The target is the putative regulatory protein DBX63_05955 from the Terrabacteria group, or possibly one domain of it.

Target sequence: MAVRLVNVGFGNVVAASRIIAIVAPDSAPAKRVVQEARERSRLIDASHGRRTRAVVVMDSMHVVLSALQPETLAGRVAAETD

Its site combines a charged helical face (Lys31, Arg32, Glu36, Glu39, Arg40) with hydrophobic strand residues (Ile20, Ala21, Val23, Val57, Met61, Val63). The binder is an antibody Fv, numbered sequentially along each chain.

Starting design: VH: QVQLVQSGAEVKKPGSSVKVSCKASGYTFTNYYMHWVRQAPGQGLEWMGWIDVGDDKTQYNEKFKGRVTITADKSTSTAYMELSSLRSEDTAVYYCARDGWLEDYWGQGTTVTVSS VL: DIQMTQSPSSLSASVGDRVTITCKASQNIIIFLAWYQQKPGKAPKSLISSAFFLASGVPSRFSGSGSGTDFTLTISSLQPEDFATYFCQQEFDNPWTFGQGTKVEIK

Nothing here has been assayed: all structures and effects on binding are model predictions. Each design makes swaps in the parent, meaning the best design so far. Binder residues are marked heavy or light.

Problem: Which direction does binding move with heavy Trp101His + heavy Leu102Arg?

Solution: Sharply downward, by prediction. In the parent, heavy Trp101 rests against target Arg32, Val33, Glu36, Val57, Met61 and Val63, and heavy Leu102 against target Glu36, Arg40 and Met61. The variant cannot be placed reliably, so its contacts are unknown. Plausibly, a small polar ring and a positive charge are poor cover for this largely hydrophobic patch. The parent stays.

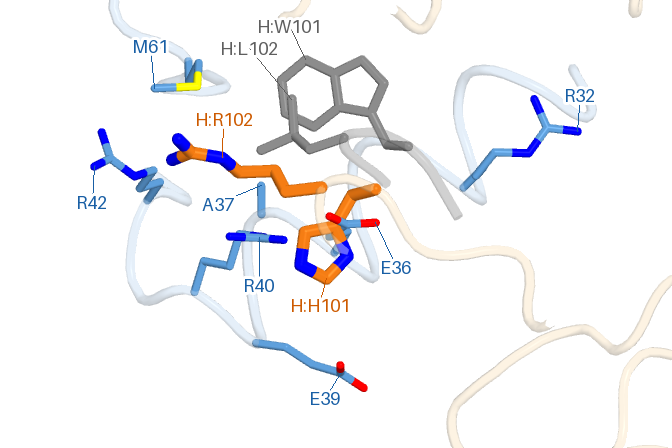
Heavy Trp101His + heavy Leu102Arg are laid onto the parent's pose, old side chains gray and new ones orange, with target residues including Glu36, Arg40 and Met61 in blue. The close-ups each come from a single predicted structure, whose polar contacts are dashed; the text counts only contacts that most of the models share.

Problem: Does heavy Tyr32Val + light Ile30Leu + light Ile31Met bind the target more tightly than the parent?

Solution: No; predicted binding is weaker. Heavy Tyr32 leans on target Glu39 and hydrogen-bonds to it, whereas valine only grazes target Gln35. The salt bridge from heavy Arg98 to target Glu36 also disappears. Light Leu30 remains peripheral, and light Met31 adds target Val57 to its contacts. The lost polar bonds may outweigh the packing gained here and elsewhere, and the swaps are dropped.

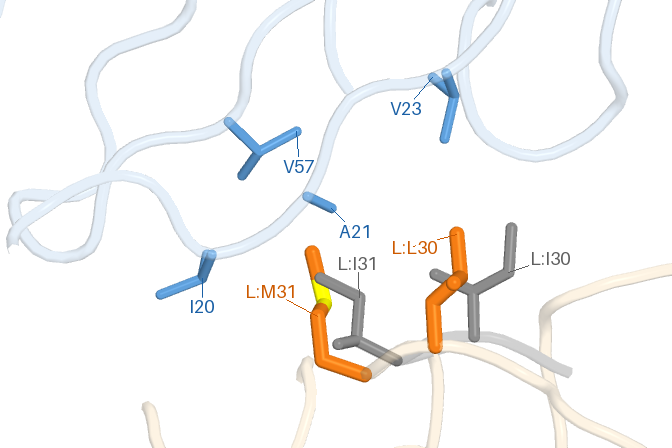
Light Ile31Met + light Ile30Leu appear with target Ile20, Ala21, Val23 and Val57.

Problem: You are deciding whether to order light Leu33Val + light Glu91Asp. Does it bind better or worse than the parent?

Solution: Better; modelled binding improves. Light Glu91 offers target Arg32 only a backbone hydrogen bond. Aspartate keeps that bond and adds packing and a salt bridge, perhaps because the shorter side chain positions its carboxylate better. Light position 33 has no stable target contact either way, though an indirect contribution is possible. Both swaps carry forward.

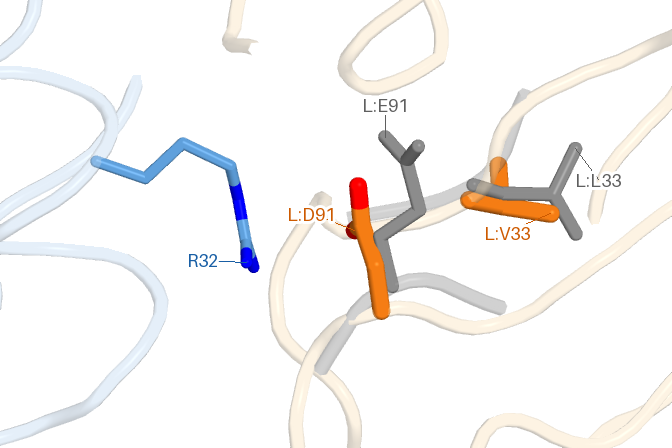
Light Glu91Asp + light Leu33Val appear with target Arg32.

Problem: Would heavy Leu102Asn + light Ile31Leu bind more weakly than the parent, or more strongly?

Solution: Much more weakly, the model predicts. Heavy Leu102 lies against target Glu36, Arg40 and Met61, and light Ile31 against target Ile20 and Ala21. No dependable arrangement emerges for the variant. Asparagine may be too polar to replace leucine's packing, but the light swap could also matter. Neither is kept.

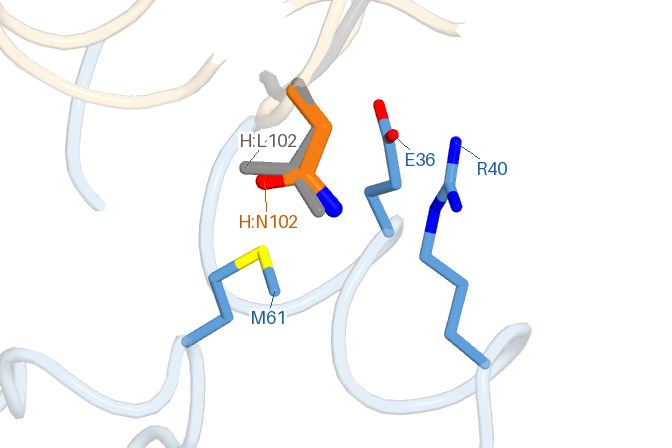
Heavy Leu102Asn is laid onto the parent's pose beside target Glu36, Arg40 and Met61.

Problem: Can you check whether heavy Leu102Phe + light Phe92Leu gives the target a stronger partner than the parent?

Solution: No, a far weaker one is predicted, and the parent stays. The model finds no convincing fit. Light Phe92 only brushes target Pro29 in the parent, so suspicion falls more on heavy position 102. Phenylalanine is hydrophobic too, which suggests that size and shape matter beside target Arg40 and Met61.

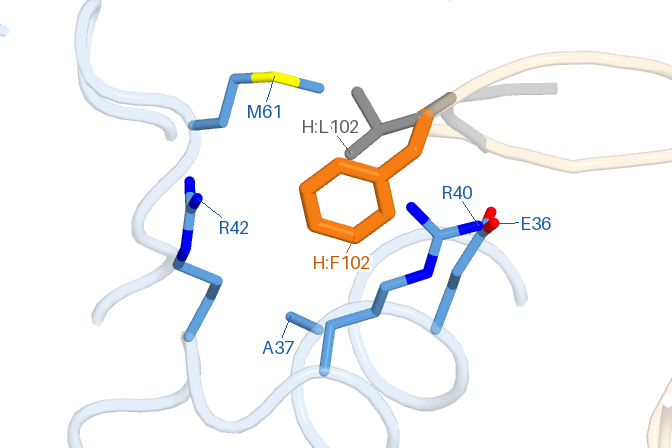
Heavy Leu102Phe appears with target Glu36, Arg40 and Met61.

Problem: Which direction does binding move with light Phe53Tyr + light Asn94Asp?

Solution: Downward, in the model. Light Tyr53 gains a hydrogen bond to the backbone of target Met58 and retains target Val57, Asp59 and Met61, but loses phenylalanine's packing against target Ile20. The new bond may not repay that loss. Light position 94 makes no lasting contact before or after, although its new charge could matter. Both swaps are discarded.

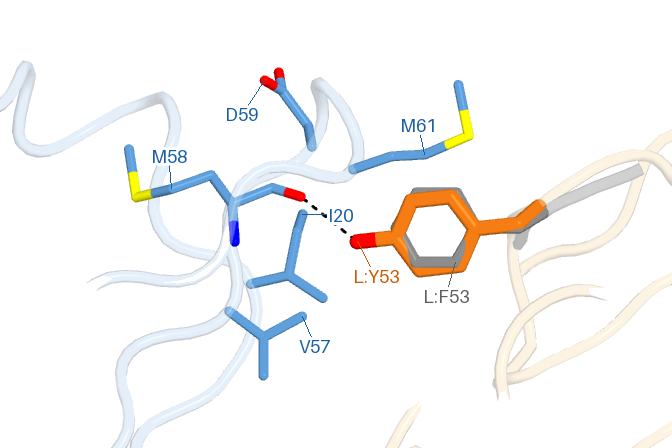
Light Phe53Tyr appears with target Ile20, Val57, Met58, Asp59 and Met61.

Problem: Does heavy Glu103Gln + light Ile31Leu bind more tightly than the parent?

Solution: No; computed binding is weaker, so the parent stands. Light Leu31 covers target Ile20 and Ala21 just as isoleucine does. Heavy Glu103 skims target Glu36 and Arg40, while glutamine skims only the former. These small contact changes do not explain the result; lost negative charge or altered branching might contribute.

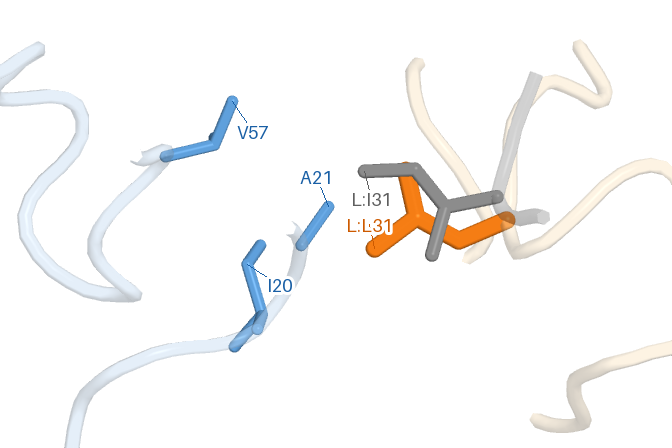
Light Ile31Leu appears with target Ile20, Ala21 and Val57.

Problem: Before ordering heavy Gly100Leu + heavy Trp101Val, should you expect better or worse binding than the parent's?

Solution: Far worse; predicted binding drops steeply. Heavy Gly100 sits at the fringe of target Arg32 and Glu36, while heavy Trp101 spans target Val33, Val57, Met61 and Val63. The variant's placement is uncertain. Valine may be too small for that patch, and leucine may crowd or reshape the loop where glycine fits. Neither swap is kept.

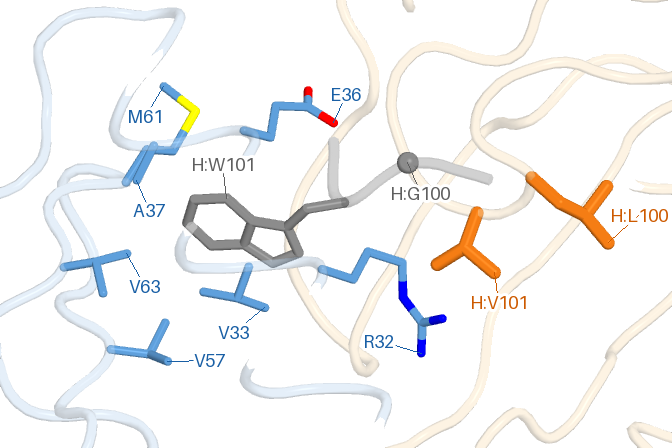
Heavy Trp101Val + heavy Gly100Leu are laid onto the parent's pose near target Arg32, Val33, Glu36, Val57 and Val63.

Problem: Would light Phe53Leu + light Phe92Tyr be a weaker or stronger binder than the parent?

Solution: Weaker, by prediction. Light Phe53 reaches target Ile20, Val57, Asp59 and Met61, but leucine retains only the last. Light Tyr92 merely grazes target Ala28 and Pro29, and light Phe32 gains packing against target Ala21. Losing the broad ring over the strands is the likelier cost. The parent is unchanged.

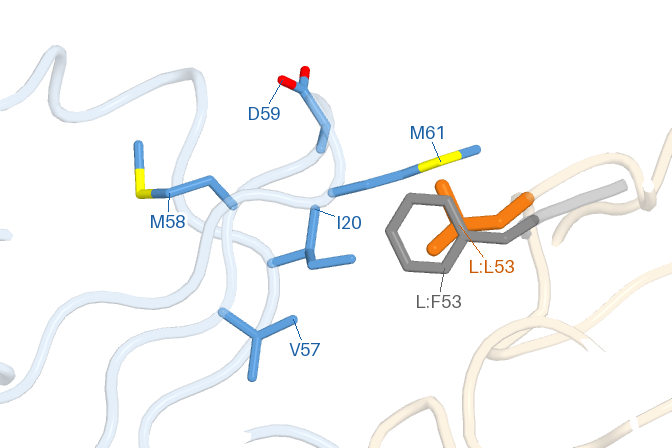
Light Phe53Leu appears with target Ile20, Val57, Asp59 and Met61.

Problem: Does heavy Trp101Phe + light Phe52Met give the target a stronger partner than the parent?

Solution: Yes, a stronger one in the model. Heavy Phe101 gives up target Met61 but still contacts target Val33, Glu36, Val57 and Val63, and its backbone hydrogen bond survives. A smaller aromatic ring apparently suffices. Flexible light Met52 holds target Ile20 and also reaches target Asp59.

Elsewhere, target Lys31 gains packing from heavy Tyr33 and a salt bridge from heavy Asp52, while light Phe32 meets target Val33. The credit cannot be divided between the swaps, and both carry forward.

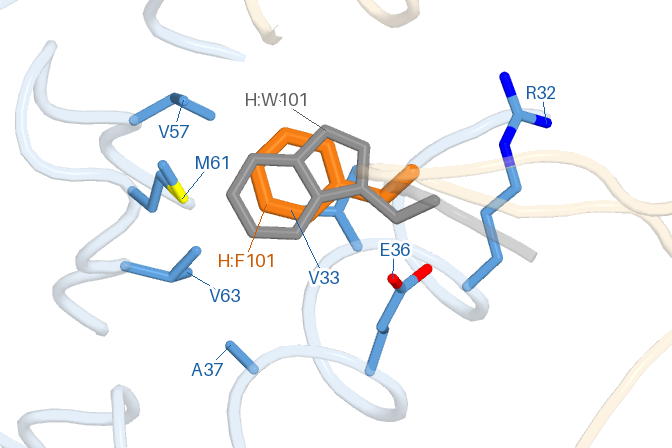
Heavy Trp101Phe appears with target Val33, Glu36, Val57, Met61 and Val63.

Problem: Which direction does binding move with heavy Tyr33Asp + heavy Asp99Thr?

Solution: Nowhere; predicted binding stays about flat. Heavy Asp33 loses tyrosine's contact with target Lys31, and heavy Thr99 trades packing and a salt bridge with target Arg32 for a glancing touch. Heavy Glu103 gains a backbone hydrogen bond to target Glu36. That may compensate, or the lost contacts may be worth little. The parent stays.

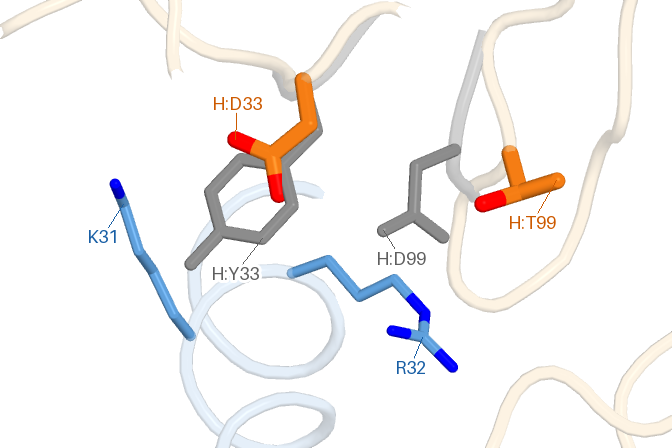
Heavy Asp99Thr + heavy Tyr33Asp appear with target Lys31 and Arg32.

Problem: Does heavy Arg98Tyr + light Ile31Ser bind more tightly than the parent?

Solution: No; modelled binding is much weaker, with no trustworthy structure for the complex. Tyrosine cannot reproduce the salt bridge between heavy Arg98 and target Glu36. Small, polar serine offers little of the surface that light Ile31 lays against target Ile20 and Ala21. Either loss could be responsible, and both swaps are dropped.

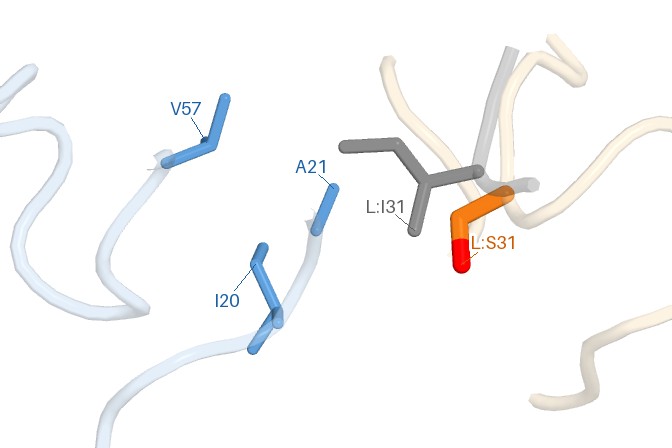
Light Ile31Ser is laid onto the parent's pose beside target Ile20, Ala21 and Val57.

Problem: You are considering an order for heavy Asp99Asn + light Ile30Leu. Does it bind better or worse than the parent?

Solution: Better; computed binding improves. Heavy Asn99 still lies against target Arg32, with a hydrogen bond replacing the salt bridge, so a charge here seems dispensable. Light Leu30 exchanges packing against target Ala21 for faint contact with target Ile22 and Val23. Heavy Glu103 gains a backbone hydrogen bond to target Glu36. These mixed changes do not clearly explain the gain. This design becomes the parent.

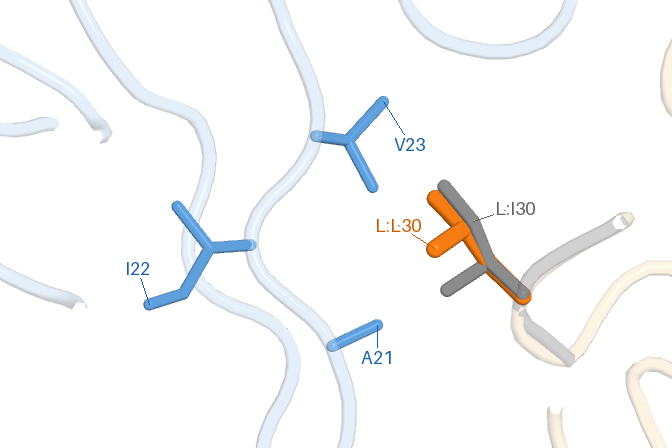
Light Ile30Leu appears with target Ala21, Ile22 and Val23.

Problem: Would light Met52Phe + light Phe92Tyr bind more weakly than the parent, or more strongly?

Solution: Far more weakly, according to the prediction. Restoring light Phe52 keeps target Ile20 but loses target Asp59, while light Tyr92 settles against target Pro29. Heavy Tyr32 also loses packing with target Gln35, and light Ile31 with target Val57. The rigid ring at light position 52 may seat the binder less well than methionine, though neither swap is tested alone. The parent stands.

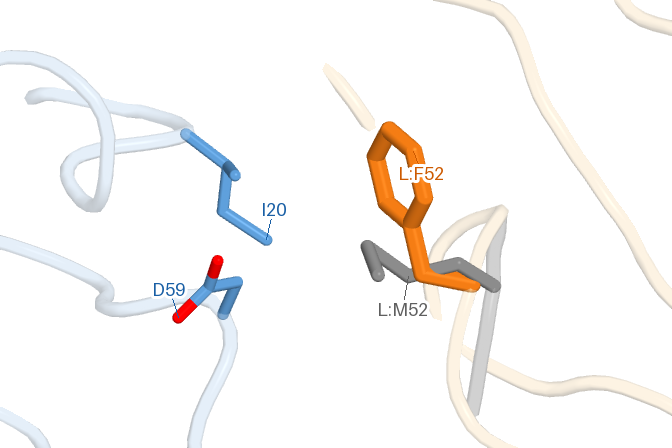
Light Met52Phe appears with target Ile20 and Asp59.

Problem: Can you check whether heavy Asn31Leu + heavy Asp52Gly makes a stronger partner than the parent?

Solution: No, a much weaker one is expected. Heavy Asn31 rests on target Gln35, whereas leucine only brushes target Gln35 and Glu39. Glycine removes the salt bridge from heavy Asp52 to target Lys31, and heavy Glu103 loses its backbone bond to target Glu36. This polar face of the helix probably favors polar partners. Neither swap is kept.

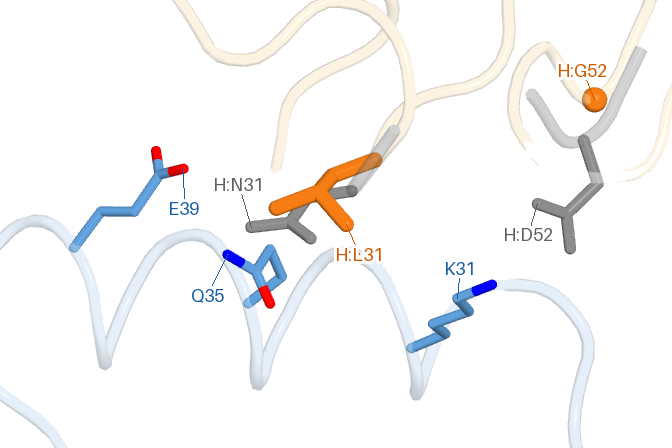
Heavy Asn31Leu + heavy Asp52Gly appear with target Lys31, Gln35 and Glu39.

Problem: Which direction does binding move with heavy Asp104Asn + light Ile29Val + light Phe92Tyr?

Solution: Upward, the model predicts. Light Tyr92 turns a marginal touch into packing against target Pro29. Heavy position 104 and light position 29 have no stable target contact before or after. Heavy Tyr32 gains target Arg32 and heavy Phe101 gains target Met61, while heavy Asn99 releases target Arg32 and light Phe53 releases target Asp59.

Light Phe92Tyr also occurs in two losing designs, so the gain may depend on indirect effects of its companions. All three swaps carry forward.

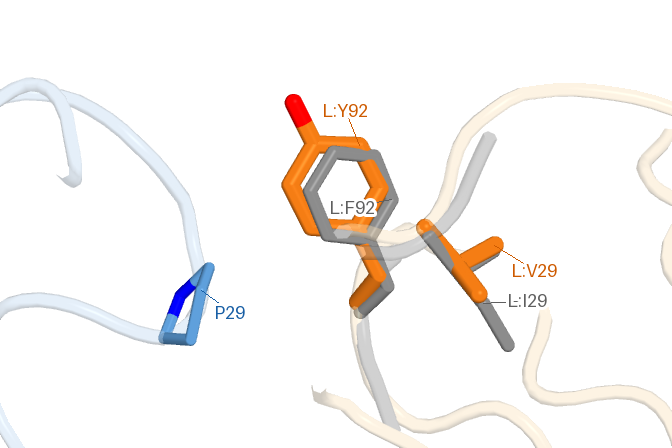
Light Phe92Tyr + light Ile29Val appear with target Pro29.

This last design is the best overall, with a confidently modelled interface and predicted binding far better than the start's.

Final design: VH: QVQLVQSGAEVKKPGSSVKVSCKASGYTFTNYYMHWVRQAPGQGLEWMGWIDVGDDKTQYNEKFKGRVTITADKSTSTAYMELSSLRSEDTAVYYCARNGFLENYWGQGTTVTVSS VL: DIQMTQSPSSLSASVGDRVTITCKASQNVLIFVAWYQQKPGKAPKSLISSAMFLASGVPSRFSGSGSGTDFTLTISSLQPEDFATYFCQQDYDNPWTFGQGTKVEIK

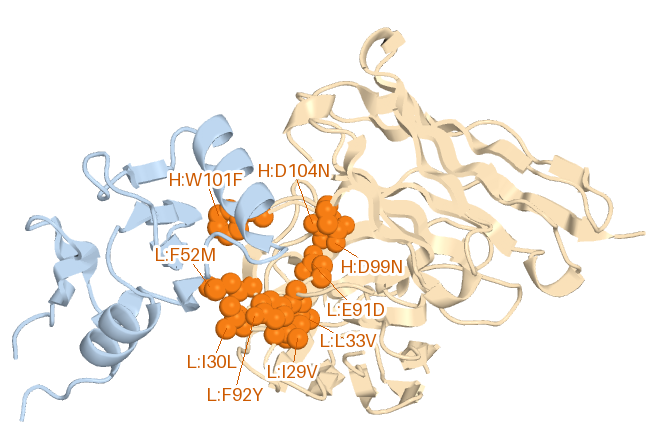
The whole final complex shows the target in pale blue and the binder in pale orange, with side chains that differ from the start as orange spheres.

The heavy chain retains Asp99Asn + Trp101Phe + Asp104Asn, and the light chain retains Ile29Val + Ile30Leu + Leu33Val + Phe52Met + Glu91Asp + Phe92Tyr. Because swaps always come in groups, preferences at single positions are inferences.

At the hydrophobic patch, the predictions favor an aromatic, nonpolar ring at heavy 101 over target Val33, Val57 and Val63, with leucine at heavy 102 beside target Met61. Around target Ile20, they favor light Ile31, flexible light Met52 and broad light Phe53.

Along the helix, they favor matched charges: heavy Arg98 with target Glu36, short light Asp91 with target Arg32, and heavy Asp52 with target Lys31. Heavy Asn31 and heavy Tyr32 supply hydrogen bonds to target Glu39, while heavy 99 can be neutral.

The predictions argue against small or polar side chains at heavy 101, against charged, polar or bulky aromatic ones at heavy 102, and against replacing light Ile31 or light Phe53, even with close chemical relatives.